# A minibinder against a putative tRNA methyltransferase

The binder covers a surface of mixed character on the putative tRNA (cytidine(34)-2'-O)-methyltransferase from Bacillota. A loop of valine, alanine, tyrosine, glycine and proline lies near the end of a helix bearing an arginine and two glutamines, with acidic residues close by.

Target sequence: MLNIVLVNPEIPQNTGNIARTCAATGAKLHLIKPLGFELSDKYLKRAGLDYWHLMTYEVHENWEDFLSKNPGACLHYATTKAPHAYCEVAYGPDDYIVFGRETKGLDEDLLARNYDRCIRIPMRHDARSLNLSNSVAIVLYEALRQQDFPGLEAQGRLHHTRPEGPEWKDYV

Starting 68-residue minibinder: MSALELARNLARAFIRRWRRRNGGKVSEEKARRVIAEAEKVAKESGGRPPGIPVREMERRFEKILRAQ

Computed backbone of the complex, before any changes:
Amino acid sequence: MLNIVLVNPEIPQNTGNIARTCAATGAKLHLIKPLGFELSDKYLKRAGLDYWHLMTYEVHENWEDFLSKNPGACLHYATTKAPHAYCEVAYGPDDYIVFGRETKGLDEDLLARNYDRCIRIPMRHDARSLNLSNSVAIVLYEALRQQDFPGLEAQGRLHHTRPEGPEWKDYV
Amino acid sequence: MSALELARNLARAFIRRWRRRNGGKVSEEKARRVIAEAEKVAKESGGRPPGIPVREMERRFEKILRAQ
């Protein structure tokens, strides 16, 4: 099971979108306090989190609490400051991908201590950072691709029509 | 998991994807060569960050699988 770690997430809509992505893929969501929002049922419903009861997630008091509960975790740190493109590093089936807060990302002291484990999404030189939920989906789906999308349905069907073209002549 | 174990895992995943895209046929010899190449790449990386260079490794797999 892949793991998504949000350190001090600030915007509930982003966490909600990430939670939906984790639920759809079987990834576990980890939230590192402090959070910029509340985890009450009322608040989560308003953020569009009617999936919340279906998710595998854990809340941690701080970074040290997370580390103590996950000894031997293989961690990848997502940052625009990273020396490695996200698609050039290998992801194990139970690895952890760590993302920072929307306004400031991850603490630079943490990144400096782990610089060879930092990964970035390639962007134009003058581009601003991507939305946190988009960044999670991009990196998570590369990690999933490397594992050949375990337990995920990779094919769909038309429900009411038949596709055009000779390659689909036997479509039922 | 060790770097060797991860490299084998990634090689097997690549072979599964290749079979689906290319009509299902991968000879046992080519599968063994892909696994052996993965192990070689893992040993070259020394099992340390940044770890296995996955895009270069996958390019090598593709060359093995396309070869006649």
């Amino acid at each position: 099971m892949l793991n998504i770690v949000l350190v001090n997430p600030e915007i509930p809509q982003n966490t909600g979108n990430i939670a939906r992505t984790c639920a759809a893929t079987g990834a576990k969501l980890h939230l590192i306090k402090p959070l910029g929002f509340e985890l009450s049922d009322k608040y989560l419903k308003r953020a569009g989190l009617d999936y919340w009861h279906l998710m595998t997630y854990e809340v941690h008091e701080n970074w040290e609490d997370f580390l103590s509960k996950n000894p031997g975790a293989c961690l990848h740190y997502a940052t625009t400051k990273a020396p490695h493109a996200y698609c050039e590093v290998a992801y194990g089936p139970d690895d952890y991908i760590v993302f920072g807060r929307e306004t400031k990302g991850l603490d630079e002291d943490l990144l400096a201590r782990n610089y060879d484990r930092c990964i970035r999404i390639p962007m134009r030189h003058d581009a601003r950072s991507l939305n946190l939920s988009n960044s999670v989906a991009i990196v998570l789906y590369e990690a999933l691709r490397q594992q050949d999308f375990p337990g995920l349905e990779a094919q769909g069907r038309l429900h009411h029509t038949r596709p055009e073209g000779p390659e689909w002549k036997d479509y039922v | 998991m060790s770097a060797l174990e991860l490299a084998r895992n990634l090689a097997r995943a690549f072979i599964r994807r290749w079979r689906r895209r290319n009509g299902g046929k991968v000879s046992e010899e080519k599968a063994r060569r892909v696994i052996a190449e993965a192990e070689k790449v893992a040993k070259e990386s020394g099992g340390r960050p940044p770890g296995i260079p996955v895009r270069e490794m996958e390019r090598r797999f593709e060359k093995i699988l396309r070869a006649q």

Every structure and effect described here comes from computation, with nothing measured.

## Step 1. Tyrosine in place of Leu6

Leu6, in the binder's first helix, grazes target Ala90, Tyr91 and Gly92. With tyrosine here, the binder is predicted to hold the target far more loosely than the starting design, which remains the running best.

The ring lies against target Tyr91 and Gly92 and hydrogen-bonds to Asp95, but binder Asn9 and Pro49 lose their contacts. The larger side chain may push the binder out of position.

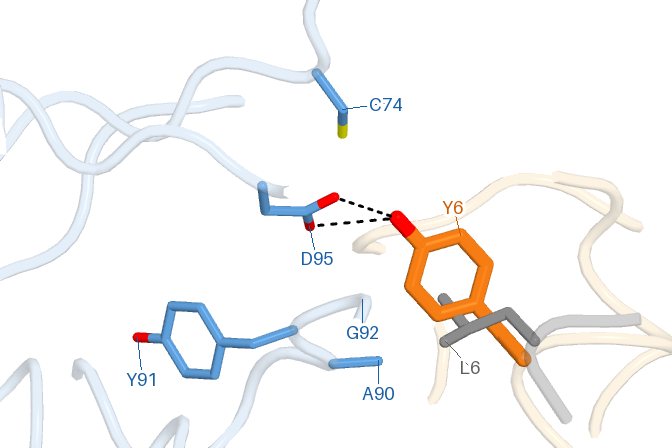
Tyrosine (orange) in place of Leu6 (gray), with target Ala90, Tyr91, Gly92 and Asp95 (blue). These views use one predicted model apiece and draw its polar contacts as dashes; the description keeps to bonds found in a majority of the models.

## Step 2. Tyrosine in place of Asn9

Asn9, one turn along the helix, hydrogen-bonds to target Gln147. One would expect the tyrosine variant to bind more tightly than the running best, and the mutation is carried forward.

Tyr9 rests against target Pro93 and Gln147, and bridging the loop and the helix end plausibly outweighs the lost hydrogen bond. Elsewhere, binder Leu10 gains target Ala90 and Pro53 gains Glu88, while binder Pro49 and Ile52 lose their packing.

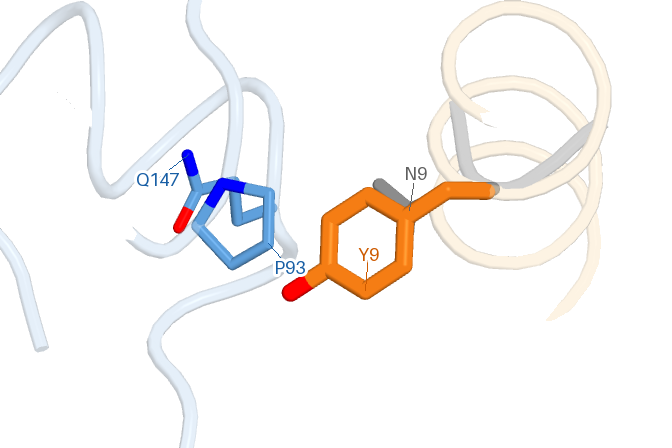
Tyrosine in place of Asn9, with target Pro93 and Gln147.

## Step 3. Serine in place of Leu10

Leu10, in the first helix, sits against target Ala90 and Gln146. For the binder carrying serine, the modelled association is strongly disfavored relative to the running best.

Ser10 makes no lasting contact with the target. It is probably too short and polar to fill the space leucine leaves.

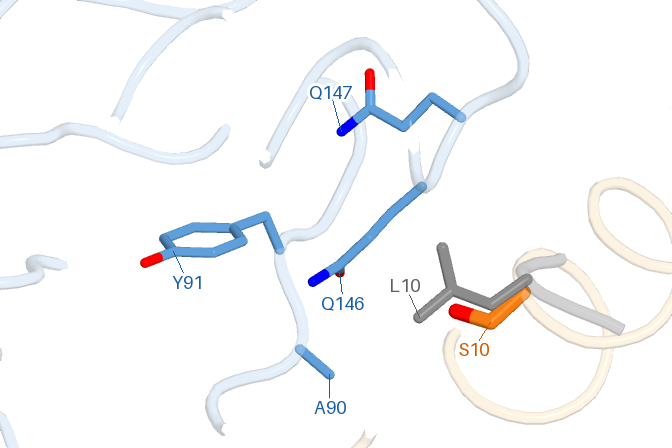
Serine in place of Leu10, with target Ala90 and Gln146.

## Step 4. Glutamate in place of Leu10

This mutation puts a charge where leucine meets target Ala90 and Gln146. Predicted affinity stands far below that of the running best.

The binder cannot be placed reliably, so no new contacts can be described. The cost of burying a carboxylate is one possible cause.

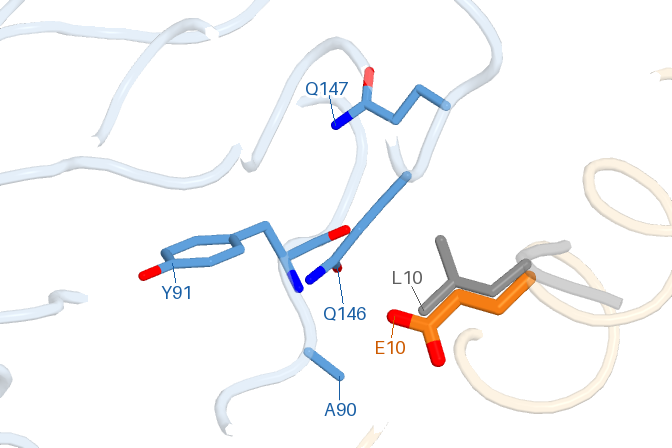
Glutamate in place of Leu10, with target Ala90 and Gln146.

## Step 5. Serine in place of Arg16

Arg16, farther along the first helix, forms a salt bridge with target Asp148. With serine here, computed binding is much like that of the running best, and arginine stays.

Ser16 hydrogen-bonds to the same aspartate. Binder Ile52 regains target Ala90, while Pro53 loses its packing and Val54 its backbone hydrogen bond with target Glu88. A neutral polar partner for Asp148 appears sufficient at this position.

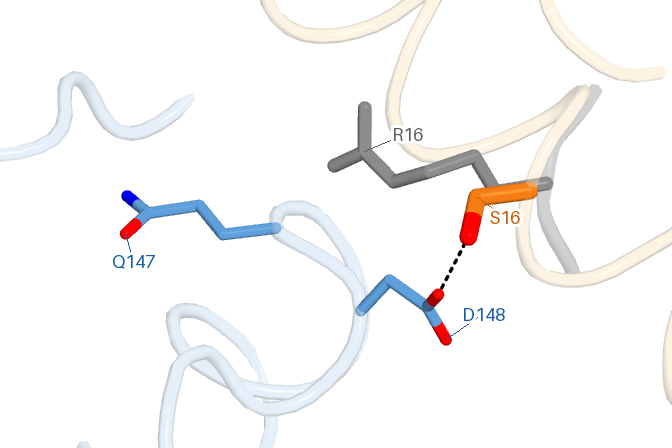
Serine in place of Arg16, with target Gln147 and Asp148.

## Step 6. Histidine in place of Glu58

Glu58, in the binder's third helix, makes a salt bridge with target Arg145. One would expect the histidine variant to bind about as tightly as the running best, which is unchanged.

His58 only brushes Arg145. Binder Leu6 and Ile52 gain packing on target Tyr91 and Ala90, and Pro53 loses Glu88. The salt bridge seems dispensable here, perhaps offset by those gains.

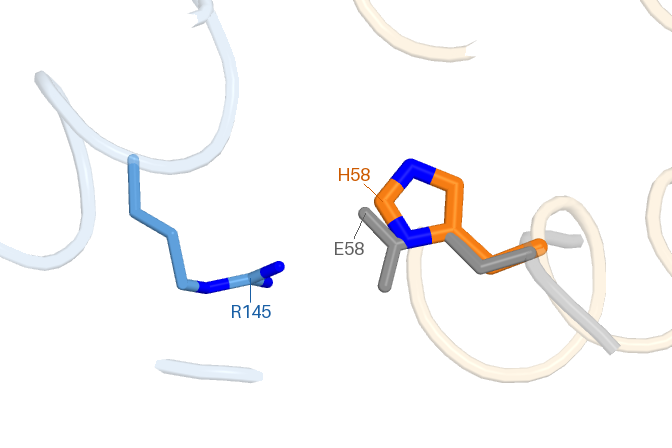
Histidine in place of Glu58, with target Arg145.

## Step 7. Histidine in place of Ala13

Ala13, in the first helix, sets its methyl group against target Gln147. For the binder carrying histidine, association is predicted to be disfavored relative to the running best.

His13 touches target Gln147 and Asp148 and hydrogen-bonds to the Gln147 backbone. These added contacts do not explain the loss, though a ring may crowd a place where the helix approaches closely.

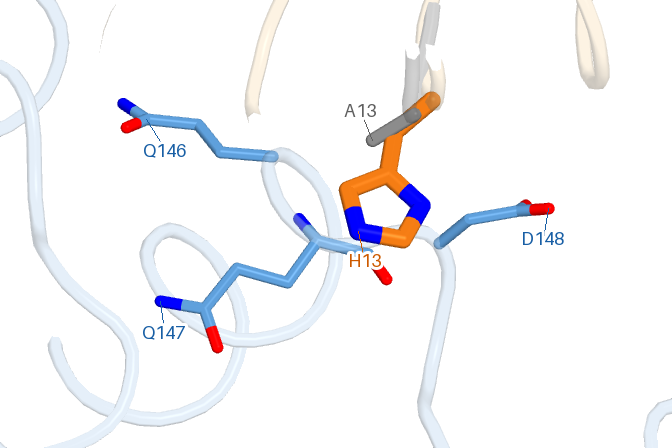
Histidine in place of Ala13, with target Gln146, Gln147 and Asp148.

## Step 8. Leucine in place of Arg55

Arg55, in the third helix, forms a salt bridge with target Glu88. Computed affinity after the mutation stands above that of the running best, so Leu55 is carried forward alongside Tyr9.

Leucine only skims target Cys87 and Glu88, and binder Pro53 loses its packing on Glu88. The contacts do not account for the gain, although an exposed salt bridge often contributes little because water competes for both charges.

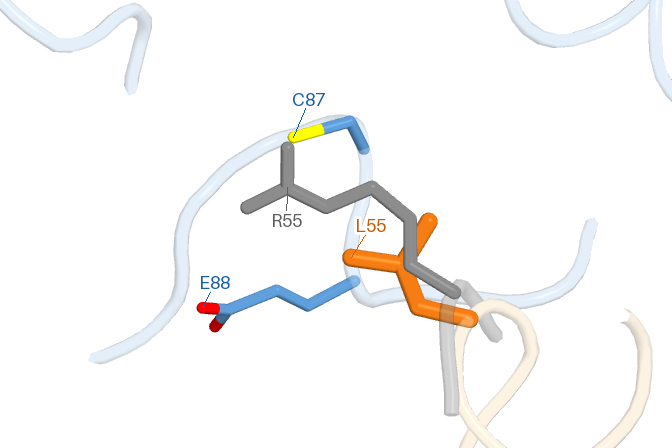
Leucine in place of Arg55, with target Cys87 and Glu88.

## Step 9. Asparagine in place of Ile52

Ile52 lies in the loop before the third helix and, in the running best, leans on target Ala90. With asparagine here, the binder is predicted to bind far more loosely.

Asn52 lies against target Glu88 instead. A polar amide is probably a poor substitute for branched hydrocarbon beside the alanine's methyl group.

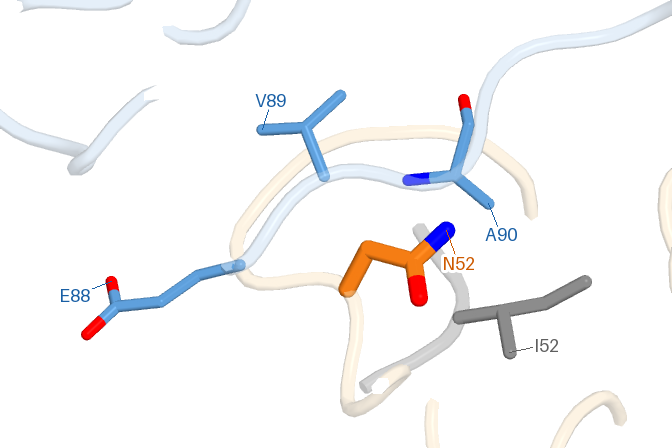
Asparagine in place of Ile52, with target Glu88, Val89 and Ala90.

## Step 10. Phenylalanine in place of Leu10

An aromatic ring replaces the leucine that spans target Ala90 and Gln146. One would expect this variant to bind much more weakly than the running best.

Phe10 keeps Gln146 but loses Ala90. Hydrophobicity alone appears insufficient, and the site probably selects for leucine's size and shape.

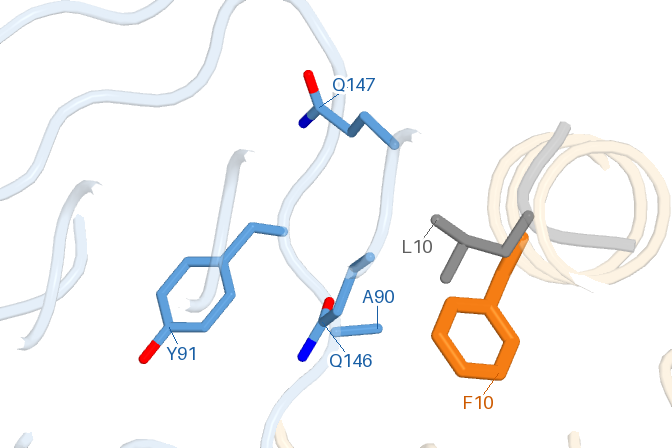
Phenylalanine in place of Leu10, with target Ala90 and Gln146.

## Step 11. Lysine in place of Ile52

A long, charged side chain replaces the isoleucine resting on target Ala90. For the binder carrying lysine, the modelled association is heavily disfavored relative to the running best.

Lys52 leaves Ala90 and scarcely reaches target Glu88, although binder Arg16 gains a hydrogen bond to the Gln147 backbone. As with asparagine, lost nonpolar packing is the likely cost.

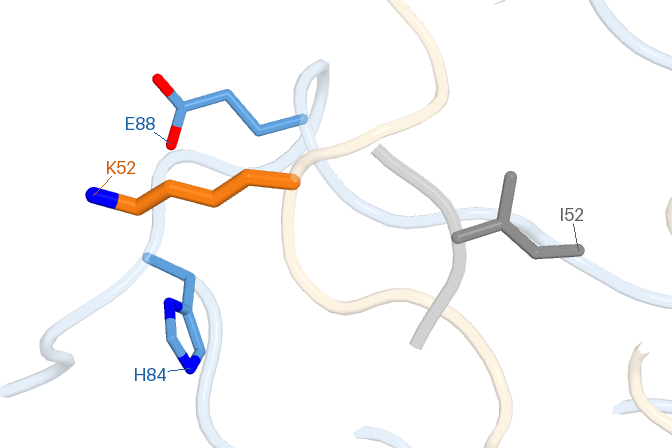
Lysine in place of Ile52, with the old binder laid onto the new pose beside target His84 and Glu88.

## Step 12. Leucine in place of Glu58

This mutation removes the carboxylate paired with target Arg145. Predicted affinity falls below that of the running best.

Leu58 makes only glancing contact with Arg145, and binder Val54 loses target Gln146. Since histidine gives up the same salt bridge without evident cost, the cause may be a nonpolar group beside a charge, or the disturbance of Val54.

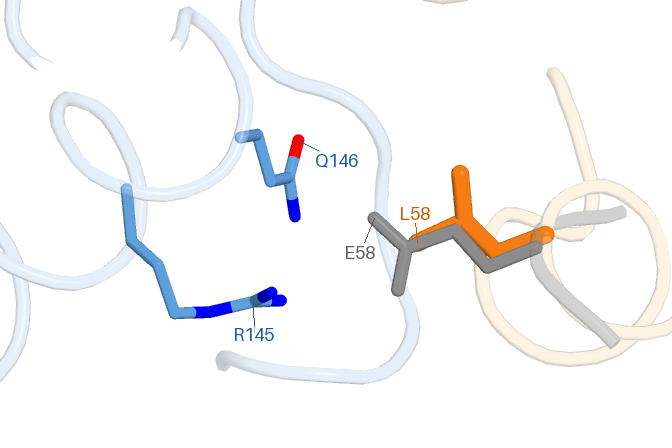
Leucine in place of Glu58, with target Arg145 and Gln146.

## Step 13. Glycine in place of Ala13

Glycine removes the methyl group that meets target Gln147. This binder is computed to hold the target far more loosely than the running best.

Gly13 merely grazes target Asp148, though binder Arg17 gains contacts with Asp148 and the Gln146 backbone. The missing packing and glycine's tendency to destabilize helices may both contribute.

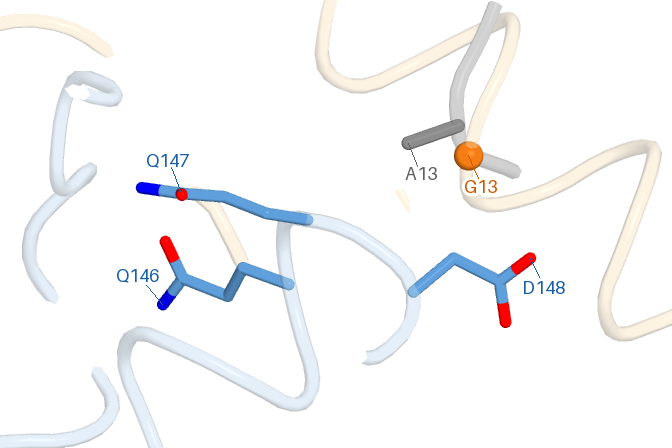
Glycine in place of Ala13, with target Gln146, Gln147 and Asp148.

## Step 14. Tyrosine in place of Leu10

A phenol ring takes the position where leucine touches target Ala90 and Gln146. One would expect much weaker binding than with the running best.

Like phenylalanine, Tyr10 retains only Gln146. Binder Val54 loses that same glutamine, while Arg17 gains contacts with its backbone and with target Asp148. Both aromatic variants suggest that a ring fits poorly here.

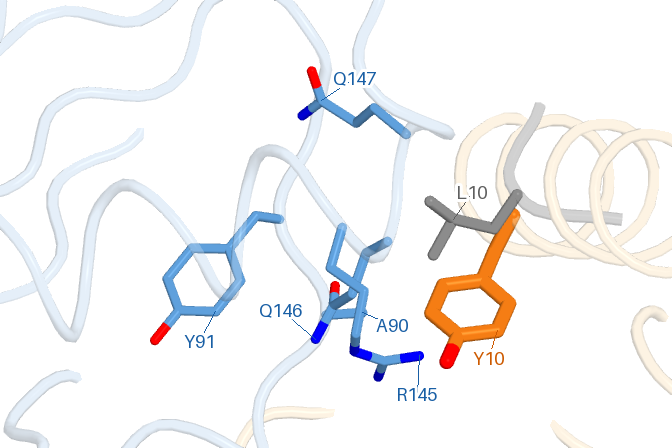
Tyrosine in place of Leu10, with target Ala90, Arg145 and Gln146.

## Step 15. Tyrosine in place of Glu58

The binder's salt-bridge partner for target Arg145 becomes a large aromatic residue. For this variant, the predicted association is less favorable than for the running best.

Tyr58 settles against target Gln146 instead. Taken with histidine and leucine, this suggests a preference for a polar side chain of moderate size.

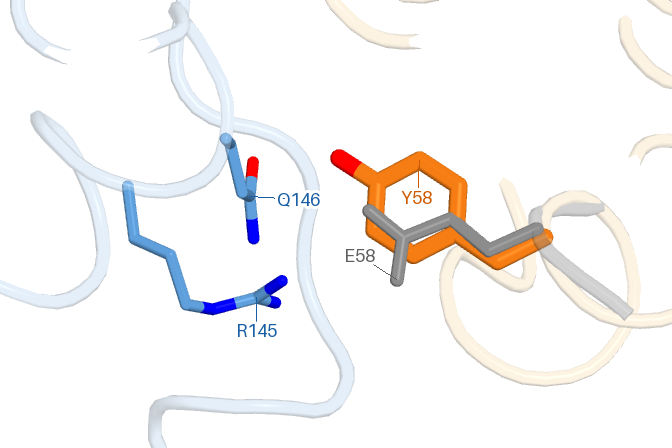
Tyrosine in place of Glu58, with target Arg145 and Gln146.

## Step 16. Asparagine in place of Pro53

Pro53, just before the third helix, lightly touches target Glu88. Modelled affinity after the mutation stands above that of the running best, and Asn53 joins Tyr9 and Leu55.

Asparagine touches Glu88 just as lightly, so the contacts offer no explanation. It may relax the loop or cap the start of the helix, a common role for asparagine.

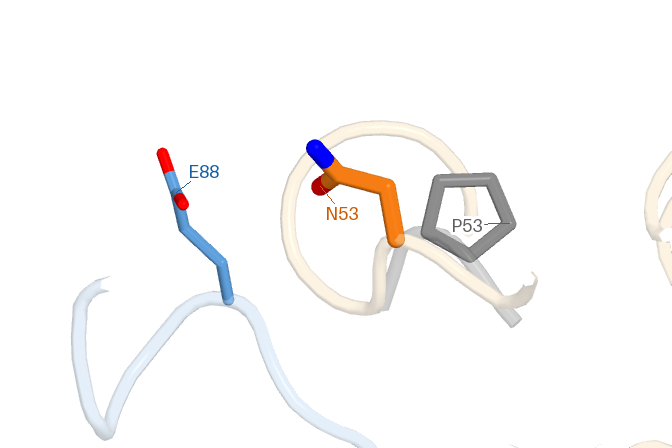
Asparagine in place of Pro53, with target Glu88.

## Step 17. Arginine in place of Leu6

In the running best, Leu6 rests on target Ala90. With arginine here, the binder is predicted to bind far more loosely, and leucine stays.

Arg6 lies along target Ala90 and Gly92 and forms a salt bridge with Asp95, while binder Pro49 gains target Cys74. These contacts do not explain the loss, but tyrosine also reaches Asp95 and fares poorly, suggesting that long side chains are hard to accommodate.

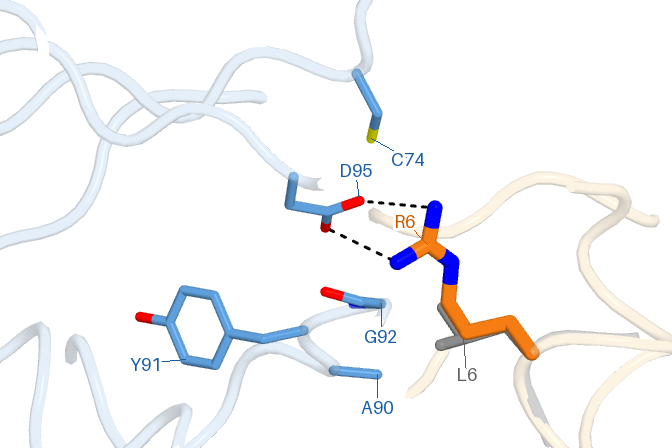
Arginine in place of Leu6, with target Cys74, Ala90, Gly92 and Asp95.

## The resulting design

The best design carries tyrosine in place of Asn9, asparagine in place of Pro53 and leucine in place of Arg55. It is predicted to bind far more tightly than the starting design, and its interface is modelled with confidence.

Final sequence: MSALELARYLARAFIRRWRRRNGGKVSEEKARRVIAEAEKVAKESGGRPPGINVLEMERRFEKILRAQ

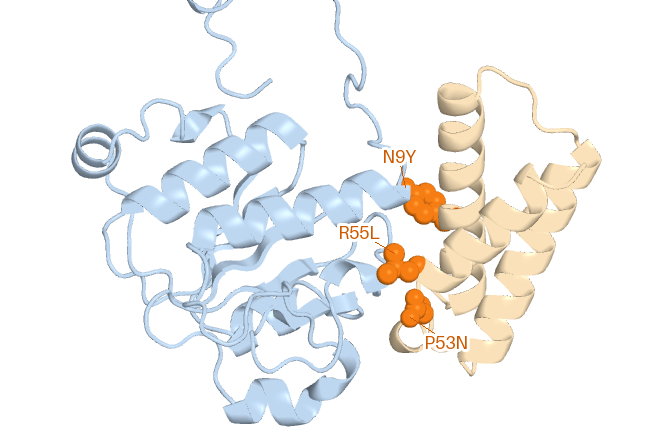
The final complex, with the target pale blue, the binder pale orange and the side chains that differ from the start as orange spheres.

## What this target wants from a binder

The predictions favor closely fitted packing around target Ala90, Pro93, Gln146 and Gln147. On the binder's first helix, that means leucine at positions 6 and 10, tyrosine at 9 and alanine at 13. Farther along, they favor isoleucine at 52, asparagine at 53 and leucine at 55, the last two for reasons the contacts leave open. Binder Val54, never mutated, adds packing and a backbone hydrogen bond to target Glu88.

The salt bridges tested appear less important. Binder position 16 accepts arginine or serine, and position 58 accepts glutamate or histidine.

The predictions disfavor tyrosine or arginine at 6, small, acidic or aromatic residues at 10, glycine or histidine at 13, polar or charged residues at 52, and leucine or tyrosine at 58. On this surface, they reward side-chain fit more consistently than an added hydrogen bond or charge pair.